A tyrosine on a surface loop, flanked by a proline and an alanine, is the landmark of this site on the periplasmic divalent cation tolerance protein of Gammaproteobacteria. Facing it is a helical minibinder of 77 residues. Every structure and binding outcome described here is a computational prediction, not a measurement.

Target sequence: MAMSVSPSPDTLQLVLCTCPQSEARDLAQSLVSQRLAACVNILPSVSSVYRWDEQVVAEDEALLIIKTCADQREALFTQLAELHPYAVPEIISLPAGSVWPGYQAWVRDETRPLP

Starting binder: SYEEEVEELERLAERLLVEAIVRGGGRLSEHDEVQAAREAMGKGAHLPSESRRELIRRIKRAYRRGRVLAEIVRAAQ

Predicted starting complex, target first:
Amino acid sequence: MAMSVSPSPDTLQLVLCTCPQSEARDLAQSLVSQRLAACVNILPSVSSVYRWDEQVVAEDEALLIIKTCADQREALFTQLAELHPYAVPEIISLPAGSVWPGYQAWVRDETRPLP
Amino acid sequence: SYEEEVEELERLAERLLVEAIVRGGGRLSEHDEVQAAREAMGKGAHLPSESRRELIRRIKRAYRRGRVLAEIVRAAQ
Repeated sequence: MAMSVSPSPDTLQLVLCTCPQSEARDLAQSLVSQRLAACVNILPSVSSVYRWDEQVVAEDEALLIIKTCADQREALFTQLAELHPYAVPEIISLPAGSVWPGYQAWVRDETRPLP
Repeated sequence: SYEEEVEELERLAERLLVEAIVRGGGRLSEHDEVQAAREAMGKGAHLPSESRRELIRRIKRAYRRGRVLAEIVRAAQ
């Protein structure tokens, strides 16, 4: 959803993304090295339960918890979709509420494009 | 060789897409595409990173070919 009032470009965003377990570290490293994310937590094993082909199925995946700023969200989504093997990857962004100030500053600093 | 494994896994993904098109009467959903990718990536989990990146690129090309095939099948009905 595009907003008519832009949030602060510095608003910390939590982005949730599931992926095949084999891809979690490469995706996380790519995002951090490109300064699209300050940090990525990897939960290496989550169970995804969903319906496919008229059946409820379960698959083990990894969950990425990605920390970035609002001004990097679009570029982050584009890069995630490009690198992700799935046609419809699970990528959900949530704005953080209150954030410890030093952490918010660190996330901002680590997601500035290099000159 | 890793190249041969990538080719085999691309063929697996393509076969799964064709099977989904047949099962769906000419329809191919994005969820069917996700499932084909899950199978291929799961079987390729042992491959080195560069090979897995190439597999991902090939899977995405396979999506495009599958979508075209699905349109052709539907047009023939």

That tyrosine is the target's Y86. Each round mutates the parent sequence, meaning the best binder so far.

## Round 1: Position 60

Q: What happens when K60->N replaces a lysine in the binder's third helix?

A: The predicted loss is large. K60 hydrogen-bonds to the backbone of the target's A81, E82 and H84, where a helix ends and exposed carbonyls suit a positive charge. Asparagine is neutral and probably too short to substitute, and the variant cannot be placed reliably on the target.

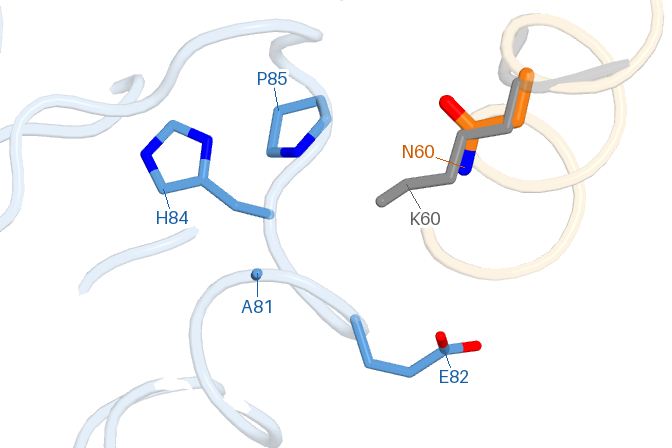
K60->N laid onto the parent's pose near target A81, E82 and H84, with the old side chain gray, the new one orange and target residues blue. Each close-up shows one of several predicted models, with close polar atoms joined by dashes; some don't hold up in repeat predictions, and the text doesn't count them.

## Round 2: Position 45

Q: How does A45->I, in a binder loop, fare?

A: Computed binding goes down sharply. A45 only grazes the target's S22, and with isoleucine no dependable complex emerges. The loop may not accommodate a bulkier residue, though so faint a contact explains little.

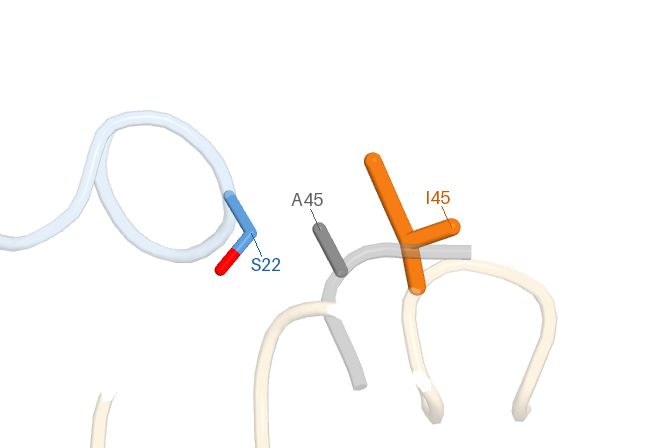
A45->I beside the target's S22.

## Round 3: Positions 52 and 56

Q: What do R52->Y and I56->T do together in the third helix?

A: Predicted affinity is far lower. In the parent sequence, R52 forms salt bridges with the target's E23 and D26 and hydrogen-bonds to its S22 backbone, while I56 rests on target P85. The variant's position is uncertain. Removing the charge, shrinking the nonpolar surface or both could be responsible.

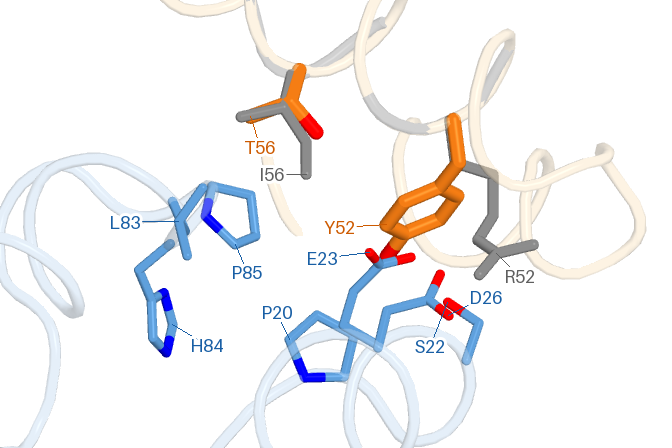
R52->Y and I56->T overlaid on the parent's pose, with target S22, E23, D26 and P85.

## Round 4: Positions 34 and 35

Q: What if the second helix gains two charges, through V34->R and Q35->E?

A: The result is a predicted loss. R34 keeps valine's contact with the target's Y86 and adds a hydrogen bond to its V88 backbone. However, binder Q35 hydrogen-bonds to target Y50 and lies against Y50 and W52, whereas E35 gives this up and sits near the target's negative E59. Other contacts shift, some gained and some lost. Repulsion is a plausible cause, but neither mutation is tested alone.

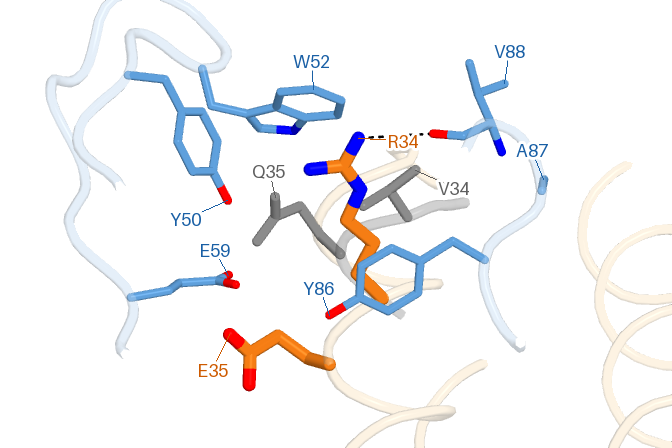
V34->R and Q35->E among target Y50, W52, E59, Y86 and V88.

## Round 5: Positions 35 and 67

Q: How does the binder respond to Q35->S in the second helix plus R67->V in the third?

A: Computed binding falls steeply, leaving no trustworthy arrangement of the two proteins. Serine probably lacks glutamine's reach toward the target's Y50 and W52. R67 only brushes target A87, but valine favors helices less than arginine does, so either change may contribute.

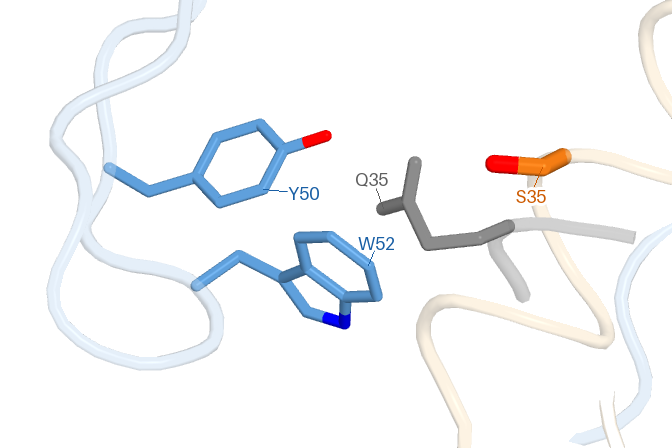
Q35->S next to the target's Y50 and W52.

## Round 6: Position 67

Q: And R67->P on its own?

A: This brings a large predicted loss, with no well-defined complex. The arginine's marginal contact with target A87 hardly accounts for that. Proline lacks the amide hydrogen used in helical bonding, so distortion of the third helix is the likelier reason.

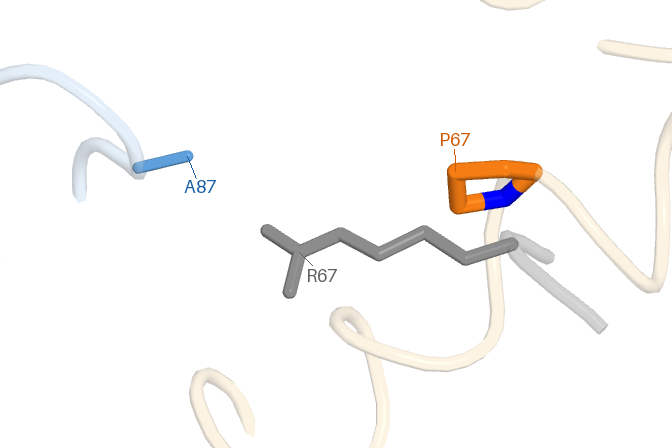
R67->P near the target's A87.

## Round 7: Position 41

Q: What does an aromatic ring do in the second helix, with M41->F?

A: Predicted affinity is much lower. Methionine lies against the target's E23 and P85, and phenylalanine touches both while adding P20. The contacts therefore do not explain the loss. Perhaps a rigid ring fits less comfortably than a flexible chain.

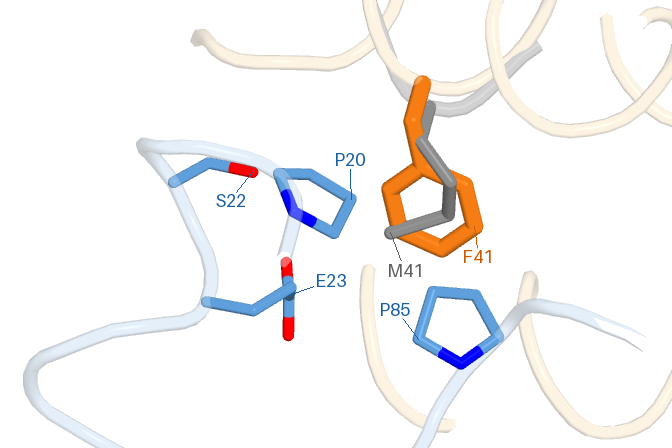
M41->F with target P20, E23 and P85.

## Round 8: Position 41 again

Q: How about a smaller, more polar ring, M41->H?

A: Again computed binding drops a long way. Histidine keeps methionine's contact with target P85 but not with E23. Farther off, binder D32 loses its hydrogen bond to target W52, and binder Y63 loses its packing against Y86 and its bond to the A87 backbone. The substitution seems to disturb how the whole binder sits.

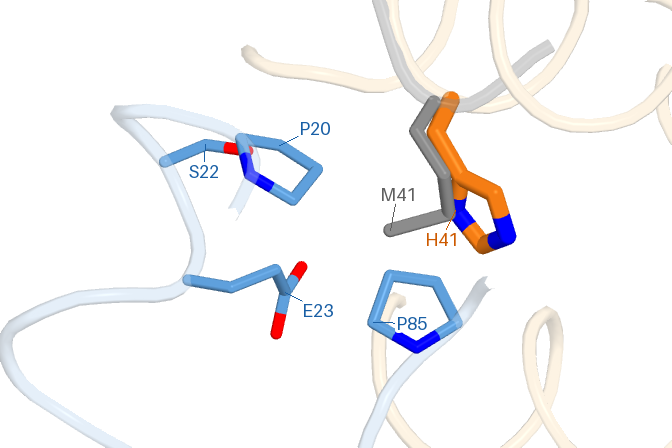
M41->H with target P20, E23 and P85.

## Round 9: Positions 60 and 63

Q: What follows from K60->L and Y63->R in the third helix?

A: A large predicted loss follows, and the binder finds no convincing placement. Its Y63 normally lies against the target's Y86 and A87 and hydrogen-bonds to the backbone of P85 and A87. Arginine is unlikely to reproduce that fit, and leucine's side chain cannot make K60's hydrogen bonds. The two effects cannot be separated here.

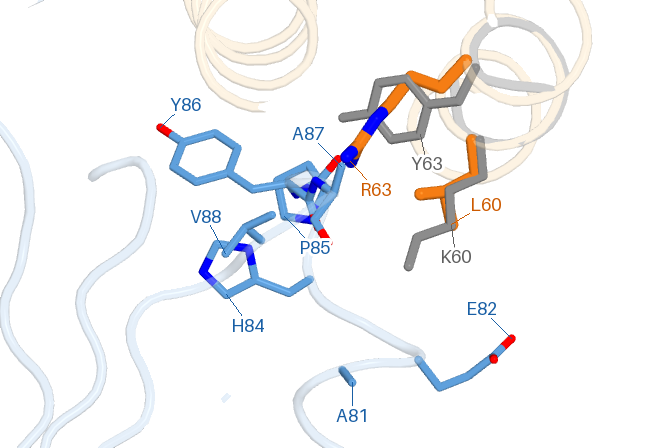
K60->L and Y63->R superimposed on the parent's pose, near target A81, E82 and H84 through V88.

## Round 10: Position 63

Q: What is the effect of Y63->F, which removes only a hydroxyl?

A: Predicted affinity is far lower, and the binding geometry becomes uncertain. Phenylalanine retains the ring but cannot supply tyrosine's hydrogen bonds to the target's P85 and A87 backbone. This suggests that the hydroxyl is an important anchor.

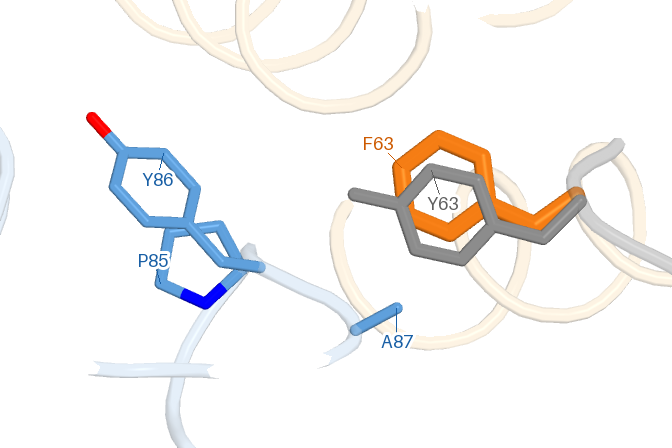
Y63->F beside target P85, Y86 and A87.

## Round 11: Position 34

Q: What happens when V34->N puts a small amide in the second helix?

A: Computed binding goes up. Asparagine preserves valine's packing against the target's Y86 and adds hydrogen bonds to the backbone of A87 and V88. Binder A37 also gains contact with target P85. The amide apparently satisfies loop backbone groups that valine cannot, with little added bulk. V34->N joins the parent sequence.

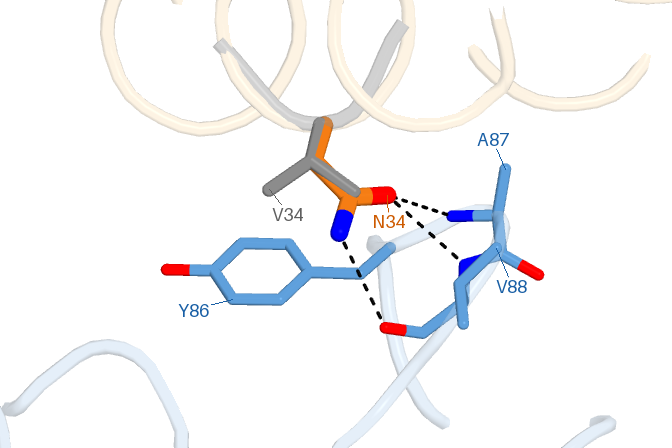
V34->N beside target Y86, A87 and V88.

## Round 12: Positions 37 and 38

Q: How do the neighboring second-helix mutations A37->M and R38->G fare?

A: They produce a large predicted loss, without a reliable complex. Binder R38 packs against and hydrogen-bonds to the target's Y50 and Y86, and forms a salt bridge with E61. Glycine removes that side chain and may loosen the helix. Methionine, meanwhile, could crowd the spot where A37 meets target P85 and Y86.

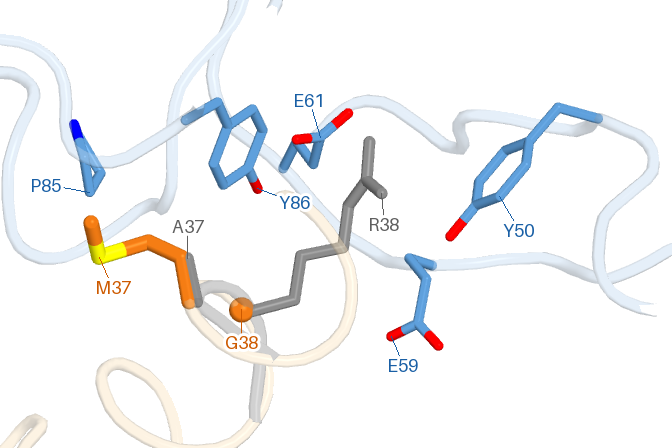
A37->M and R38->G laid onto the parent's pose, with target Y50, E61, P85 and Y86.

## Round 13: Positions 41 and 45

Q: What if the second helix and nearby loop become more polar, with M41->N and A45->D?

A: Predicted affinity falls far below that of the parent sequence, and no clear binding mode remains. Asparagine probably cannot cover the target's P20, E23 and P85 as M41 does. Aspartate replaces an alanine that skims target S22, possibly bringing negative charge toward the acidic E23 and D26.

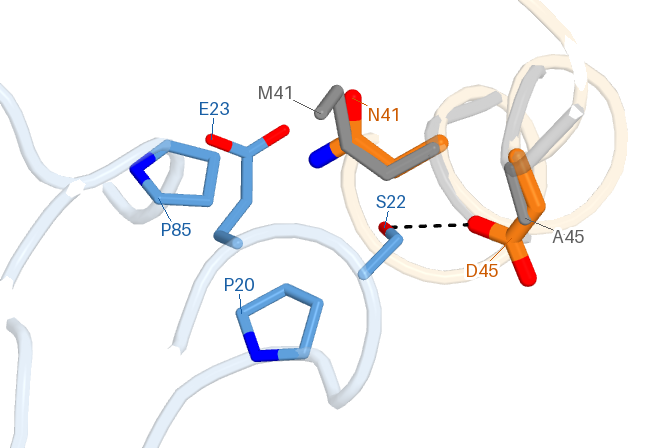
M41->N and A45->D near target P20, S22, E23 and P85.

## Round 14: Position 34 again

Q: What does a much larger side chain, N34->W, do?

A: Computed binding goes down heavily. Tryptophan touches the target's Y50 and Y86 and hydrogen-bonds to Y86, but gives up asparagine's bonds to the A87 and V88 backbone. Binder Q35 also loses hold of target Y50, and binder D32 loses its bond to W52. New contacts, including a salt bridge from binder R38 to target E59, apparently do not compensate.

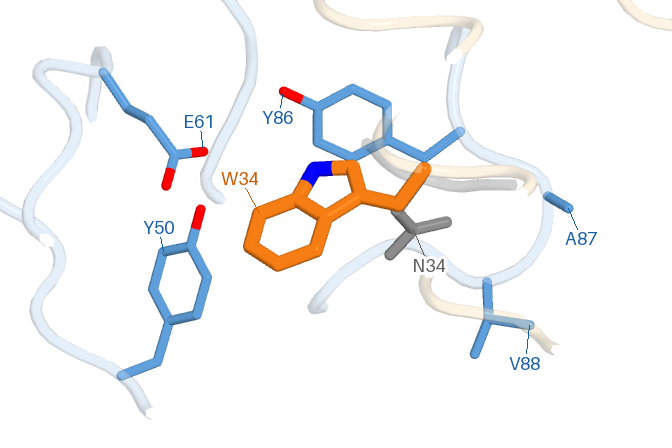
N34->W among target Y50, Y86, A87 and V88.

## Round 15: Positions 23 and 63

Q: What comes of pairing R23->E in the first helix with Y63->A in the third?

A: The predicted loss is large, and neither new residue keeps a consistent contact with the target. In this parent sequence, R23 only grazes the target's W52 and D53, while Y63 grips its loop from P85 to A87. Binder A37 also slips off P85. Round 10 makes losing the tyrosine the likelier cause, though the charge reversal may contribute.

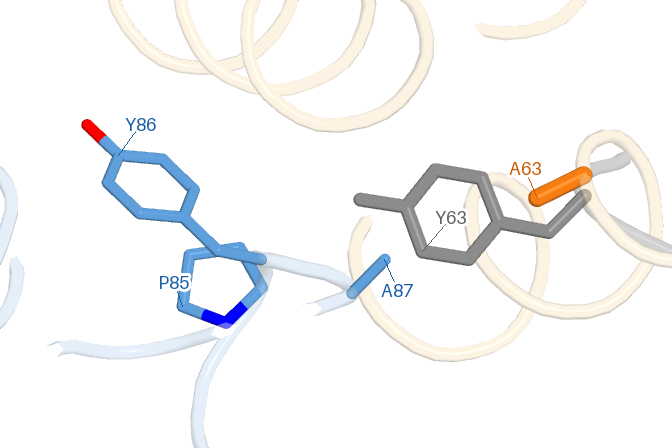
Y63->A beside target P85, Y86 and A87.

## Round 16: Positions 30 and 31

Q: How do E30->W and H31->I, early in the second helix, affect the design?

A: Together they give a predicted gain. Binder E30 touches the target's A87 and V88, while W30 rests on V88 alone. I31 packs against target W52, which histidine only brushes. Nonpolar side chains plausibly suit these nonpolar partners better, although neither mutation can be credited separately. Both enter the parent sequence alongside N34.

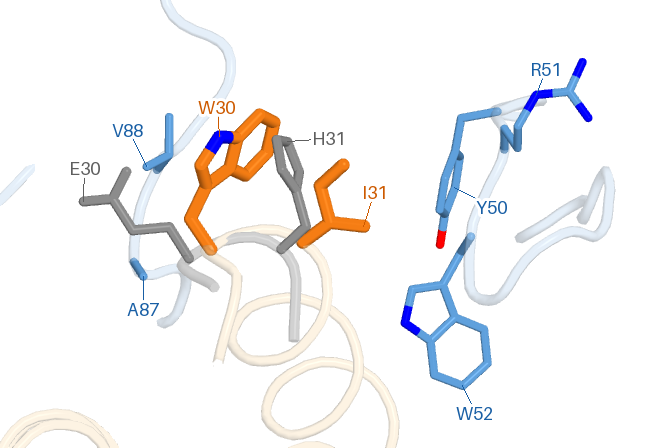
E30->W and H31->I near target W52, A87 and V88.

## Round 17: Positions 34 and 38

Q: What about two tyrosines in the second helix, N34->Y and R38->Y?

A: Predicted affinity is much lower. Y34 lies against the target's Y50, E61 and Y86 but lacks asparagine's backbone bonds. Y38 touches target E59 and bonds to the D60 backbone, without arginine's salt bridge to E61 or its hydrogen bonds to Y50 and Y86. Ring packing seems a poor exchange for that polar network.

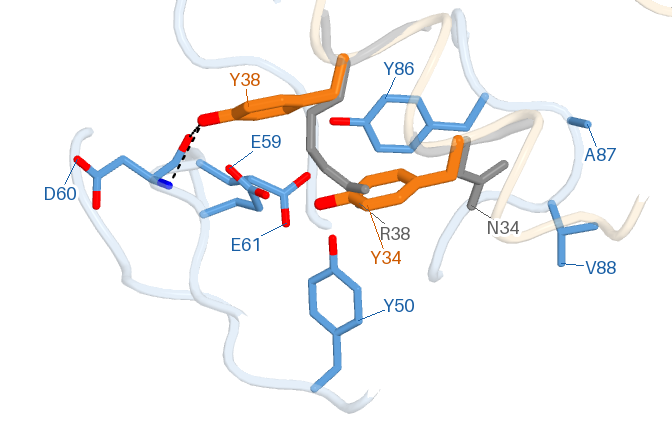
N34->Y and R38->Y among target Y50, E59, D60, E61 and Y86.

## Round 18: Positions 45 and 67

Q: What results from A45->L in the loop and R67->Q in the third helix?

A: Computed binding drops sharply. Leucine makes fuller contact with target S22 than alanine does, glutamine loses arginine's faint touch on target A87, and binder M41 leaves target P20. These modest changes do not clearly explain the outcome, though it fits round 2's hint that position 45 prefers a small residue.

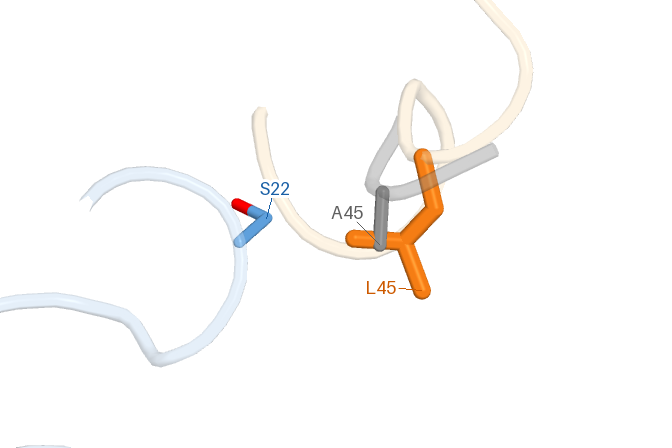
A45->L beside the target's S22.

## What this target wants

The best design carries V34->N, E30->W and H31->I, and its predicted affinity is far higher than the starting binder's.

Final binder: SYEEEVEELERLAERLLVEAIVRGGGRLSWIDENQAAREAMGKGAHLPSESRRELIRRIKRAYRRGRVLAEIVRAAQ

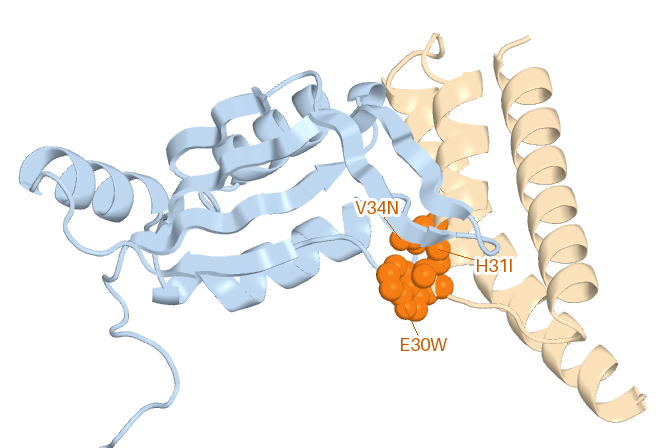
The final complex, with the target pale blue, the binder pale orange and the side chains changed from the start as orange spheres.

The predictions favor a binder that hydrogen-bonds to the backbone around the target's Y86 while packing against its ring. On the binder, that means a small amide at 34, tyrosine with its hydroxyl at 63, and lysine at 60. Arginines at 38 and 52 meet the target's acidic E61, E23 and D26, glutamine at 35 bonds to its Y50, and isoleucine at 56 and alanine at 37 cover its P85, although these positions are changed only in pairs.

They also favor flexible methionine at binder position 41, alanine at 45, and the nonpolar pair W30 and I31 against the target's V88 and W52. They disfavor rings at 34 and 41, bulk at 45, proline at 67 and, more tentatively, negative charge at 35. Extra contact alone is a poor guide to computed binding here, especially when it costs the hydrogen bonds to the target's loop.